User: Which surface does this antibody Fv cover on its target, a four helix bundle protein from Gemmatimonadota?

Target: MGDFRKLVAWQEAKRLAVLSRDAISTLPRDEAFALGAQWRRAAYSVSLNIAEGATQSSPRQFRRYLEIAKGSLDELQGVLELAEALGYVSGTRLSELRLARTHCARLVTGLTRRIAALSGNASPRNASSGNR

Starting Fv: VH: QVQLQESGPGLVKPSQTLSLTCSFSGFSLSTSVFVVGWIRQPSGKGLEWLAHIYSDDSKYYNPSLKSRLTISKDTSKNQVSLKITSVTAADTAVYFCAHNSESPLEFEYWGQGTLVTVSS VL: DIQMTQSTSSLSASVGDRVTITCRASQSIDDQLNWYQQKPGKAVKLLIYYADELQSGVPSRFSGSGSGTDYTLTISSLQQEDFATYFCQQDYELPLTFGQGTKLEIK

Folding the sequences together gives this model.
């Protein structure tokens, strides 16, 4: 039985979501519907798609959810760069967010490649992540 | 160069609390991003993960010992600590701390280990 | 919990031999497998991560392979300093778990 809560990938995604919530709470109020909304949606999408994918009965379906999670992780990289450039996050908080995102991206990229190899079909357009 | 050194009591009586400390040099817990774990090895046996702590203070425990374990960090002393309550002879082992800054659960740096014996 | 099994607890070999150490997981762990070297009186050393990635500073005679539930560590030409105990570890699920170890001894 696939318990997504045991997955290290999900644990890292949960940690990323908590770190993101805490960082978003420090944004200026006028960002609530702008950067804050985009950030929250992307951060929560990672853990929720890993969890949904892990409960699927087929490797192909799991891969579909992991690809959504990967897209959200790529968006979060841009969100963190923008948040730094706008002066909203810095120092240890930014470093922890980047590490958590990178850990999730490494784990999700590895899972996606493994599942694609089992189906006999690696995506020809996927670039390898810096995490492998 | 990152270095880790475990320290512990050597000998502990049954039912007491075992306290272990991992001291770091070559990086600062107050300004670094990290994961630190505790792993033990009973004599002639395999390694057992006990707990780990992140720089953001997130903590994870082996469920088989969870009610007995407390992991904590003291960034001002550059130390991570582990407590194990209500020890028995089964807790006799070499205790290691281990660290990673780039990937959380691939322990790149380990201490030399400290032997703790639980005996009457 | 995921059990990690190293079916061989002790292995004898000579300098220059090709040595293979195996590790089996009780379920698929999707290449989230690490290999460590342990020598008496020395810090444990990470050798291989993600099943087949060589850690920086580890000699190229070490390699990892496998997938799913079955993984191997290979030493292509055994050296005097390679006599040690080798452990596999999975980081796919919590709790993290290790194999019981394979002691590689001089023949």
């Amino acid at each position: 039985m696939g318990d997504f809560r045991k997955l290290v990938a999900w644990q890292e995604a949960k940690r990323l979501a908590v770190l993101s919530r805490d960082a978003i709470s420090t944004l200026p109020r006028d960002e609530a519907f702008a950067l804050g909304a985009q950030w929250r949606r992307a951060a929560y999408s990672v853990s929720l798609n890993i969890a949904e994918g892990a409960t699927q009965s087929s490797p192909r379906q799991f891969r579909r959810y992991l690809e959504i999670a990967k897209g959200s992780l790529d968006e979060l990289q841009g969100v963190l760069e923008l948040a730094e450039a706008l002066g909203y996050v810095s120092g240890t908080r930014l470093s922890e967010l980047r590490l958590a995102r990178t850990h999730c991206a490494r784990l999700v990229t590895g899972l996606t490649r493994r599942i694609a190899a089992l189906s006999g079909n690696a995506s020809p357009r996927n670039a390898s992540s810096g995490n492998r | 160069q990152v270095q880790l050194q475990e320290s512990g009591p050597g000998l502990v009586k049954p039912s007491q609390t075992l306290s272990l400390t991992c001291s770091f040099s070559g990086f600062s817990l107050s300004t670094s991003v990290f994961v630190v774990g505790w792993i033990r090895q009973p004599s002639g046996k395999g390694l057992e993960w006990l707990a780990h702590i992140y720089s953001d203070d997130s903590k994870y425990y082996n469920p088989s010992l969870k009610s007995r374990l407390t992991i904590s960090k003291d960034t001002s002393k550059n130390q991570v600590s582990l407590k194990i309550t209500s020890v028995t002879a089964a807790d006799t082992a070499v205790y290691f701390c281990a660290h990673n800054s780039e990937s959380p659960l691939e322990f790149e740096y380990w201490g030399q280990g400290t032997l703790v014996t639980v005996s009457s | 919990d995921i059990q990690m099994t190293q079916s061989t607890s002790s292995l004898s070999a000579s300098v220059g031999d090709r040595v293979t150490i195996t590790c089996r997981a009780s379920q698929s762990i999707d290449d989230q497998l690490n290999w460590y070297q342990q020598k008496p009186g020395k810090a444990v050393k990470l050798l291989i991560y993600y099943a087949d990635e060589l850690q920086s500073g580890v000699p190229s005679r070490f390699s990892g392979s496998g997938s799913g539930t079955d993984y191997t560590l290979t030493i292509s030409s055994l050296q005097q300093e390679d006599f040690a105990t080798y452990f596999c570890q999975q980081d796919y699920e919590l709790p993290l778990t290790f194999g019981q170890g394979t002691k590689l001894e001089i023949k």

Expert: It covers a mostly helical face formed by two stretches of the target, Lys6 to Leu19 and Ser95 to Arg114. Hydrophobic residues such as Val8, Leu99 and Leu107 lie among charged ones such as Glu12, Arg15 and Arg106. All structures and binding outcomes here are computed, not measured.

HC and LC mark the antibody's heavy and light chains, each numbered sequentially. Every design modifies the best one so far, called the working design.

User: What does HC p.Val33Tyr do?

Expert: It is predicted to weaken binding greatly, so valine stays. In CDR-H1, HC Val33 rests against target Ser95, Glu96 and Leu99. Tyrosine keeps Leu99 but trades the others for Arg15 and His103. Hydrogen bonds also disappear between HC Ser55 and target Glu96, and between LC Tyr50 and the target Arg106 backbone. The ring may be too bulky to sit where valine does.

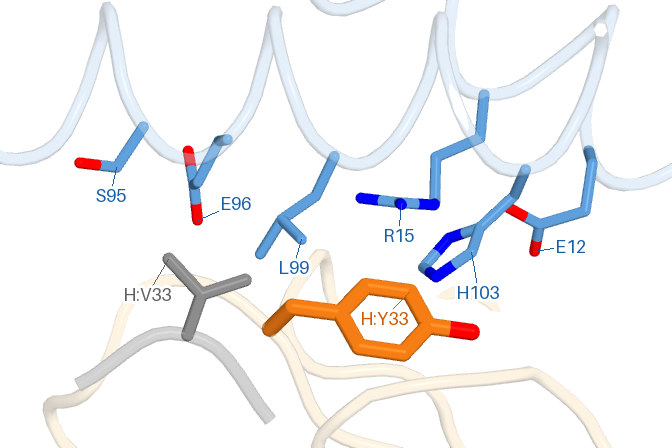
HC p.Val33Tyr near target Arg15, Glu96, Leu99 and His103, with the old side chain gray, the new one orange and target residues blue. These views use one predicted model apiece and draw its polar contacts as dashes; the description keeps to bonds found in a majority of the models.

User: And LC p.Asp91Ser?

Expert: Predicted binding is essentially unchanged, and the mutation is not kept. Either side chain at this CDR-L3 position only grazes target Val8, so removing the charge probably matters little to the interface.

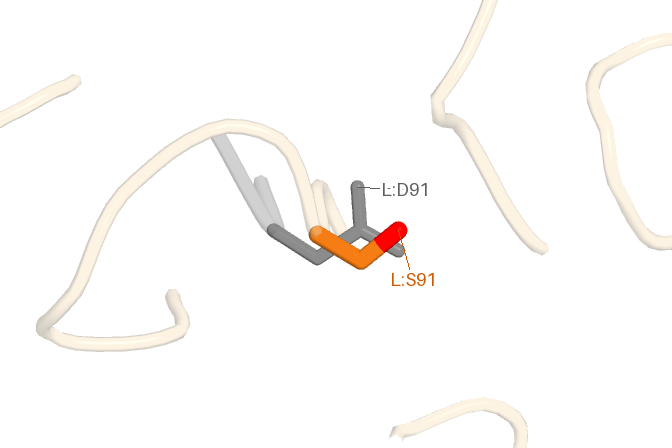
The site of LC p.Asp91Ser, with no target residue close enough to draw.

User: How does HC p.Tyr60Arg fare?

Expert: It is predicted to strengthen binding and enters the working design. The CDR-H2 tyrosine lies against target Gln11, whereas arginine hydrogen-bonds to it. LC Ser28 also gains a hydrogen bond to target Arg114. The new polar contacts may outweigh the cost of placing a positive charge near target Lys14.

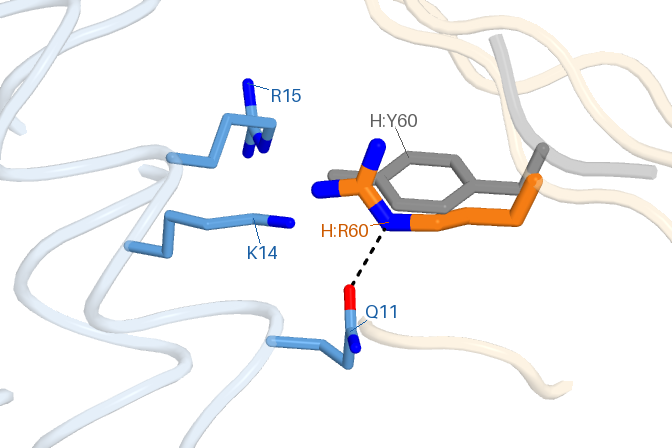
HC p.Tyr60Arg beside target Gln11, Lys14 and Arg15.

User: What about LC p.Asp31Asn with LC p.Glu53Trp?

Expert: The calculation disfavors the pair, and both are dropped. LC Asp31 in CDR-L1 forms a salt bridge with target Arg125, while neutral asparagine merely brushes Arg113. In CDR-L2, LC Glu53 has no consistent partner, and tryptophan only skims target Arg113 and Ser128. Removing two acids near an arginine-rich region plausibly costs attraction, though their effects cannot be separated.

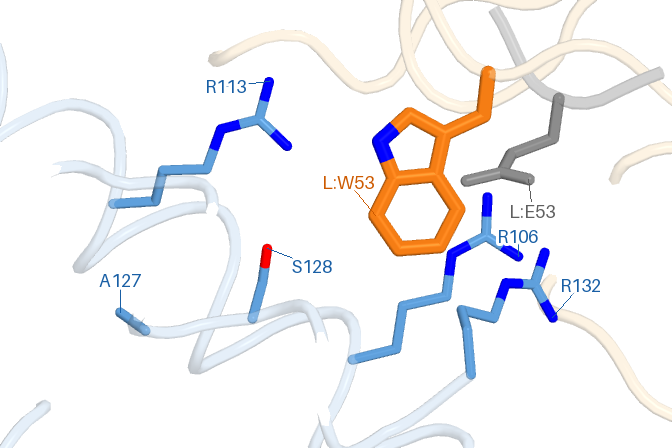
LC p.Glu53Trp with target Arg106, Arg113 and Ser128.

User: What happens with HC p.Ser58Thr and HC p.Glu102Asp?

Expert: They are neutral in the calculation, so the working design stands. Both preserve their chemistry and contacts: HC position 58 in CDR-H2 still meets target Arg15, and HC position 102 in CDR-H3 still hardly reaches target Leu99. The bond from LC Ser28 to target Arg114 goes without evident net cost.

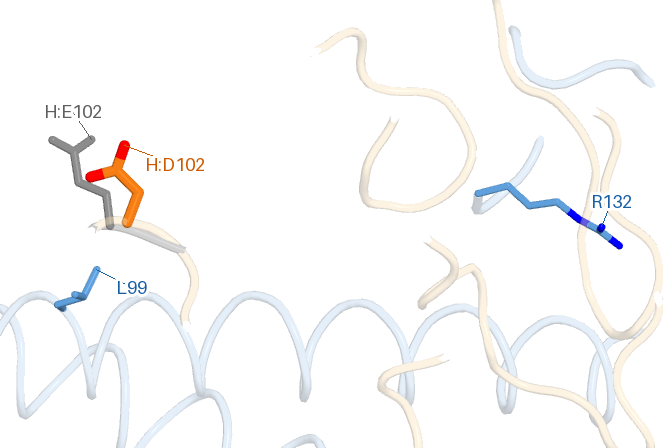
HC p.Glu102Asp with target Leu99 and Arg132.

User: And HC p.Ser103Gly together with LC p.Tyr92Lys?

Expert: This design is predicted to destabilize the complex severely and is set aside. Beforehand, HC Ser103 in CDR-H3 lightly touches target His103 and Arg132. LC Tyr92 in CDR-L3 lies against target Leu7 and Leu111, with a backbone-to-backbone hydrogen bond to Val8. The mutant cannot be placed reliably on the target, so there are no new contacts to explain the loss or assign it to either mutation.

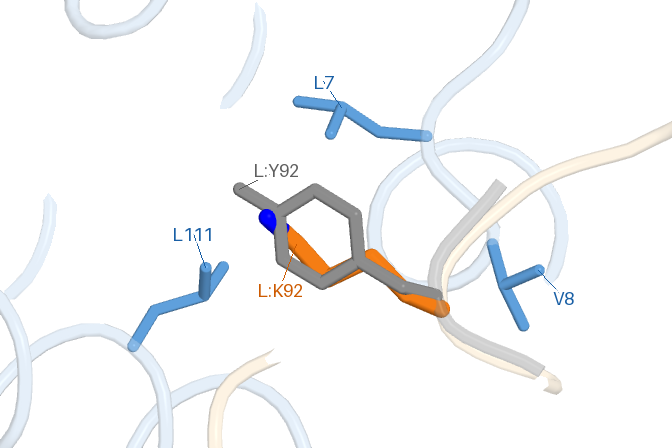
LC p.Tyr92Lys laid onto the earlier design's pose, near target Leu7, Val8 and Leu111.

User: What does HC p.Val33Phe give?

Expert: A predicted loss, so valine remains. Phenylalanine keeps the contacts with target Glu96 and Leu99 but gives up Ser95. Elsewhere, HC Glu102 gains a backbone hydrogen bond to target His103, and HC Pro104 meets target Glu12, apparently without compensating. Together with tyrosine, this suggests that aromatic rings fit poorly here.

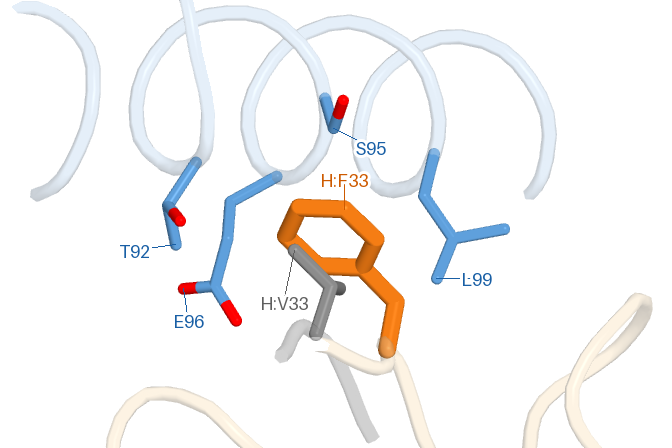
HC p.Val33Phe beside target Thr92, Ser95, Glu96 and Leu99.

User: How about HC p.Ser55Asn with LC p.Asp91Ile?

Expert: Binding is expected to stay about the same, and neither is adopted. In CDR-H2, asparagine preserves serine's hydrogen bond to target Glu96 and adds packing against it. The isoleucine remains peripheral, just reaching target Val8 and Leu107, while LC Gln32 gains a hydrogen bond to that leucine's backbone. Extra contacts do not necessarily improve a design.

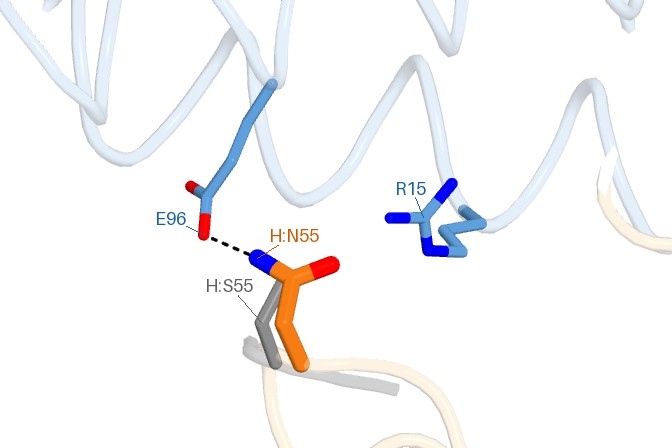
HC p.Ser55Asn with target Arg15 and Glu96.

User: What comes of HC p.Ser103Tyr with LC p.Tyr50Lys?

Expert: The pair is predicted to stabilize the complex, and both join the working design. Where serine makes little contact, HC Tyr103 reaches target Arg15, Glu96, Leu99, Ala100 and His103. LC Lys50 in CDR-L2 retains tyrosine's contact with target Arg106, although it brings like charge near Arg106 and Arg113. LC Ser28 loses its bond to target Arg114. Broader packing by the new ring could explain the gain, but neither mutation is tested alone.

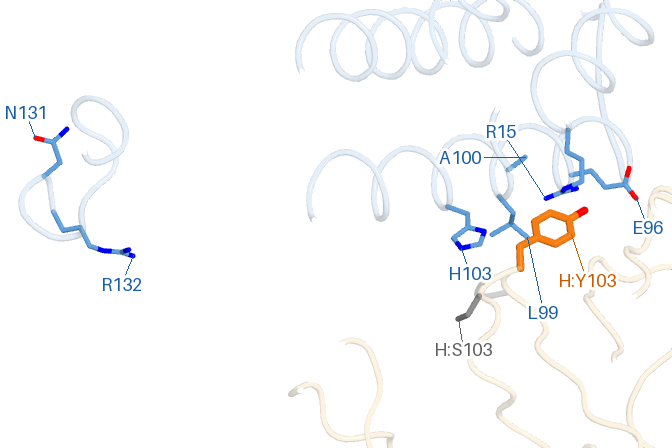
HC p.Ser103Tyr among target Arg15, Glu96, Leu99, Ala100 and His103.

User: And LC p.Asp30Gly?

Expert: It is expected to help and is carried forward. The CDR-L1 aspartate sits against target Leu111, while glycine only brushes Arg114. The new contacts come from neighbors: LC Ser28 packs against target Arg114 and makes a backbone hydrogen bond to it, and LC Tyr92 bonds to it too. Glycine may let the loop settle differently while removing a charge from beside a hydrophobic residue.

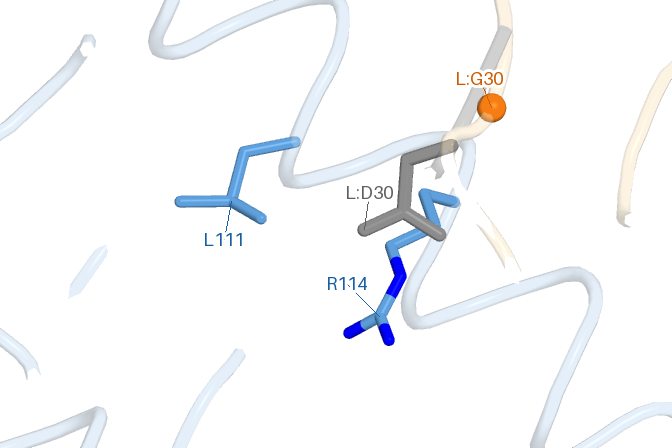
LC p.Asp30Gly near target Leu111 and Arg114.

User: What is the effect of LC p.Gln32Val?

Expert: It is predicted to weaken binding, so glutamine stays. LC Gln32 in CDR-L1 leans on target Leu107, whereas valine scarcely reaches Leu107 or Gly110. Although valine is more hydrophobic, it is probably too short to maintain that packing.

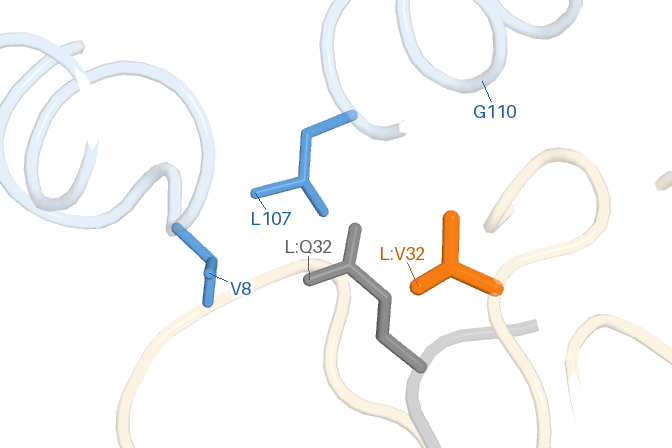
LC p.Gln32Val with target Val8, Leu107 and Gly110.

User: How does HC p.Val33Ile compare?

Expert: The calculation finds no real difference, and valine is retained. Isoleucine covers the same target residues, Ser95, Glu96 and Leu99. The site seems to accept a slightly larger branched aliphatic side chain more readily than a ring.

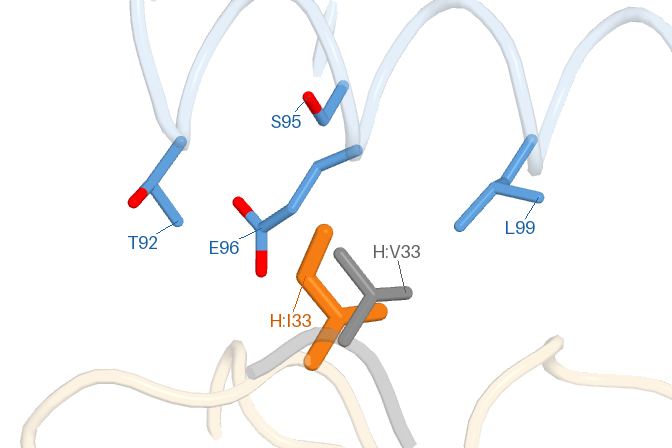
HC p.Val33Ile beside target Thr92, Ser95, Glu96 and Leu99.

User: What about HC p.Tyr103Pro with LC p.Tyr92Lys?

Expert: Predicted binding holds roughly level, leaving the working design unchanged. In that design HC Tyr103 now rests on target Arg106, so its earlier broad packing is not constant. Proline instead contacts target His103, with a backbone hydrogen bond. LC Lys92 keeps tyrosine's contacts with target Leu7 and Leu111 and the backbone bond to Val8, but loses Arg114.

The antibody also shifts: LC Ser28 leaves target Arg114, while LC Asp31 engages target Gly110 and Arg113, perhaps compensating. Lysine at LC position 92 is therefore tolerable in this setting, despite its outcome alongside HC Gly103.

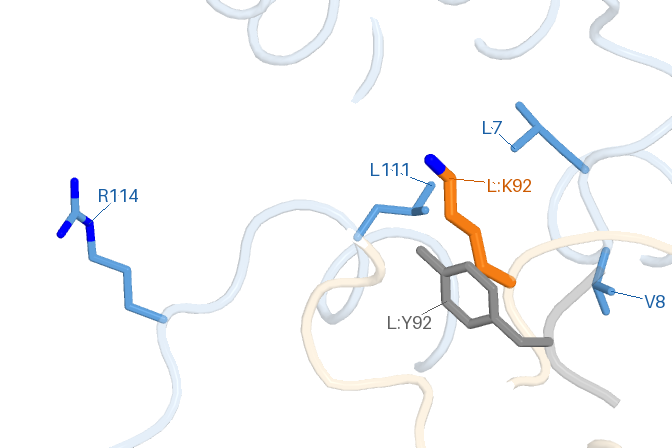
LC p.Tyr92Lys near target Leu7, Val8, Leu111 and Arg114.

User: And HC p.Pro104Asn with LC p.Asp31Tyr?

Expert: They are expected to hurt badly, and neither is kept. HC Pro104 in CDR-H3 sits against target His103; asparagine preserves that contact and adds packing and a hydrogen bond with Arg106. LC position 31 goes from grazing target Gly110 to lying against Arg113. These contacts do not explain the loss. Proline may hold the loop in shape, but the pair does not isolate that effect.

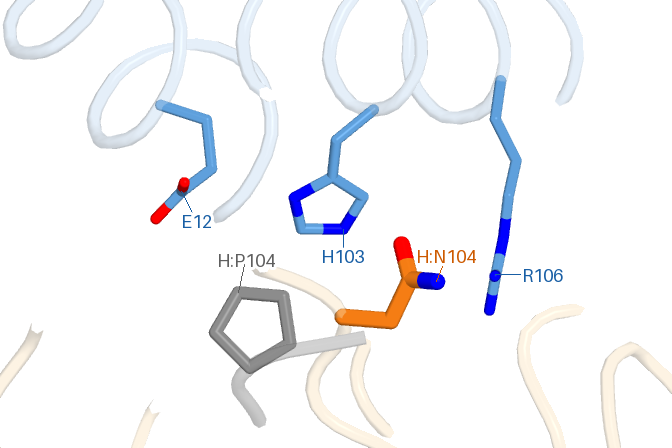
HC p.Pro104Asn with target Glu12, His103 and Arg106.

User: What do HC p.Tyr54Ile and HC p.Ser58Glu do?

Expert: They give a large predicted loss and are discarded. HC Tyr54 in CDR-H2 hydrogen-bonds to target Glu12 and packs against Glu12 and Arg15. Isoleucine, lacking the ring and hydroxyl, keeps only Arg15. HC Glu58 touches target Arg15 as serine does, without forming a salt bridge. LC Ser28 and LC Tyr92 also lose their bonds to target Arg114, though the LC Gly66 backbone gains one. Losing target Glu12 is a plausible cause, but either mutation could contribute.

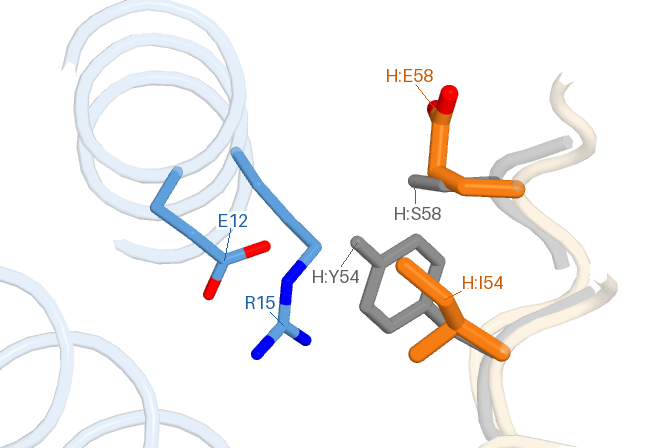
HC p.Tyr54Ile and HC p.Ser58Glu beside target Glu12 and Arg15.

User: Which design comes out best overall?

Expert: The one carrying HC p.Tyr60Arg, HC p.Ser103Tyr, LC p.Asp30Gly and LC p.Tyr50Lys. The calculation strongly favors it over the start, and its interface is modelled with confidence.

Final Fv: VH: QVQLQESGPGLVKPSQTLSLTCSFSGFSLSTSVFVVGWIRQPSGKGLEWLAHIYSDDSKRYNPSLKSRLTISKDTSKNQVSLKITSVTAADTAVYFCAHNSEYPLEFEYWGQGTLVTVSS VL: DIQMTQSTSSLSASVGDRVTITCRASQSIGDQLNWYQQKPGKAVKLLIYKADELQSGVPSRFSGSGSGTDYTLTISSLQQEDFATYFCQQDYELPLTFGQGTKLEIK

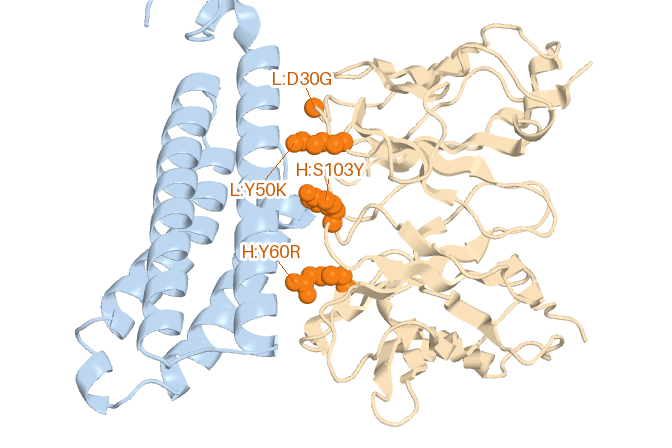
The whole final complex, with the target pale blue, the antibody pale orange and side chains that differ from the start as orange spheres.

User: What does this target want from a binder?

Expert: The predictions favor a compact branched side chain, valine or isoleucine, at HC 33 against target Ser95, Glu96 and Leu99. They favor arginine at HC 60 bonding to target Gln11, glycine over aspartate at LC 30, and glutamine's reach at LC 32 toward target Leu107. HC Tyr103 and LC Lys50 are favored as a pair.

Paired mutations also suggest preserving HC Tyr54 against target Glu12 and HC Pro104 against target His103. The modelled interface further includes salt bridges from HC Asp56 to target Arg15 and HC Glu106 to target Arg106, plus backbone bonds from LC Tyr92 and LC Leu94 to target Val8 and Lys6, although no design isolates their contributions.

The predictions argue against aromatic rings at HC 33, shortening LC 32 to valine, and replacing the acids at LC 31 and 53 together. They favor side chains that fit the local space and chemistry over those that merely add contacts.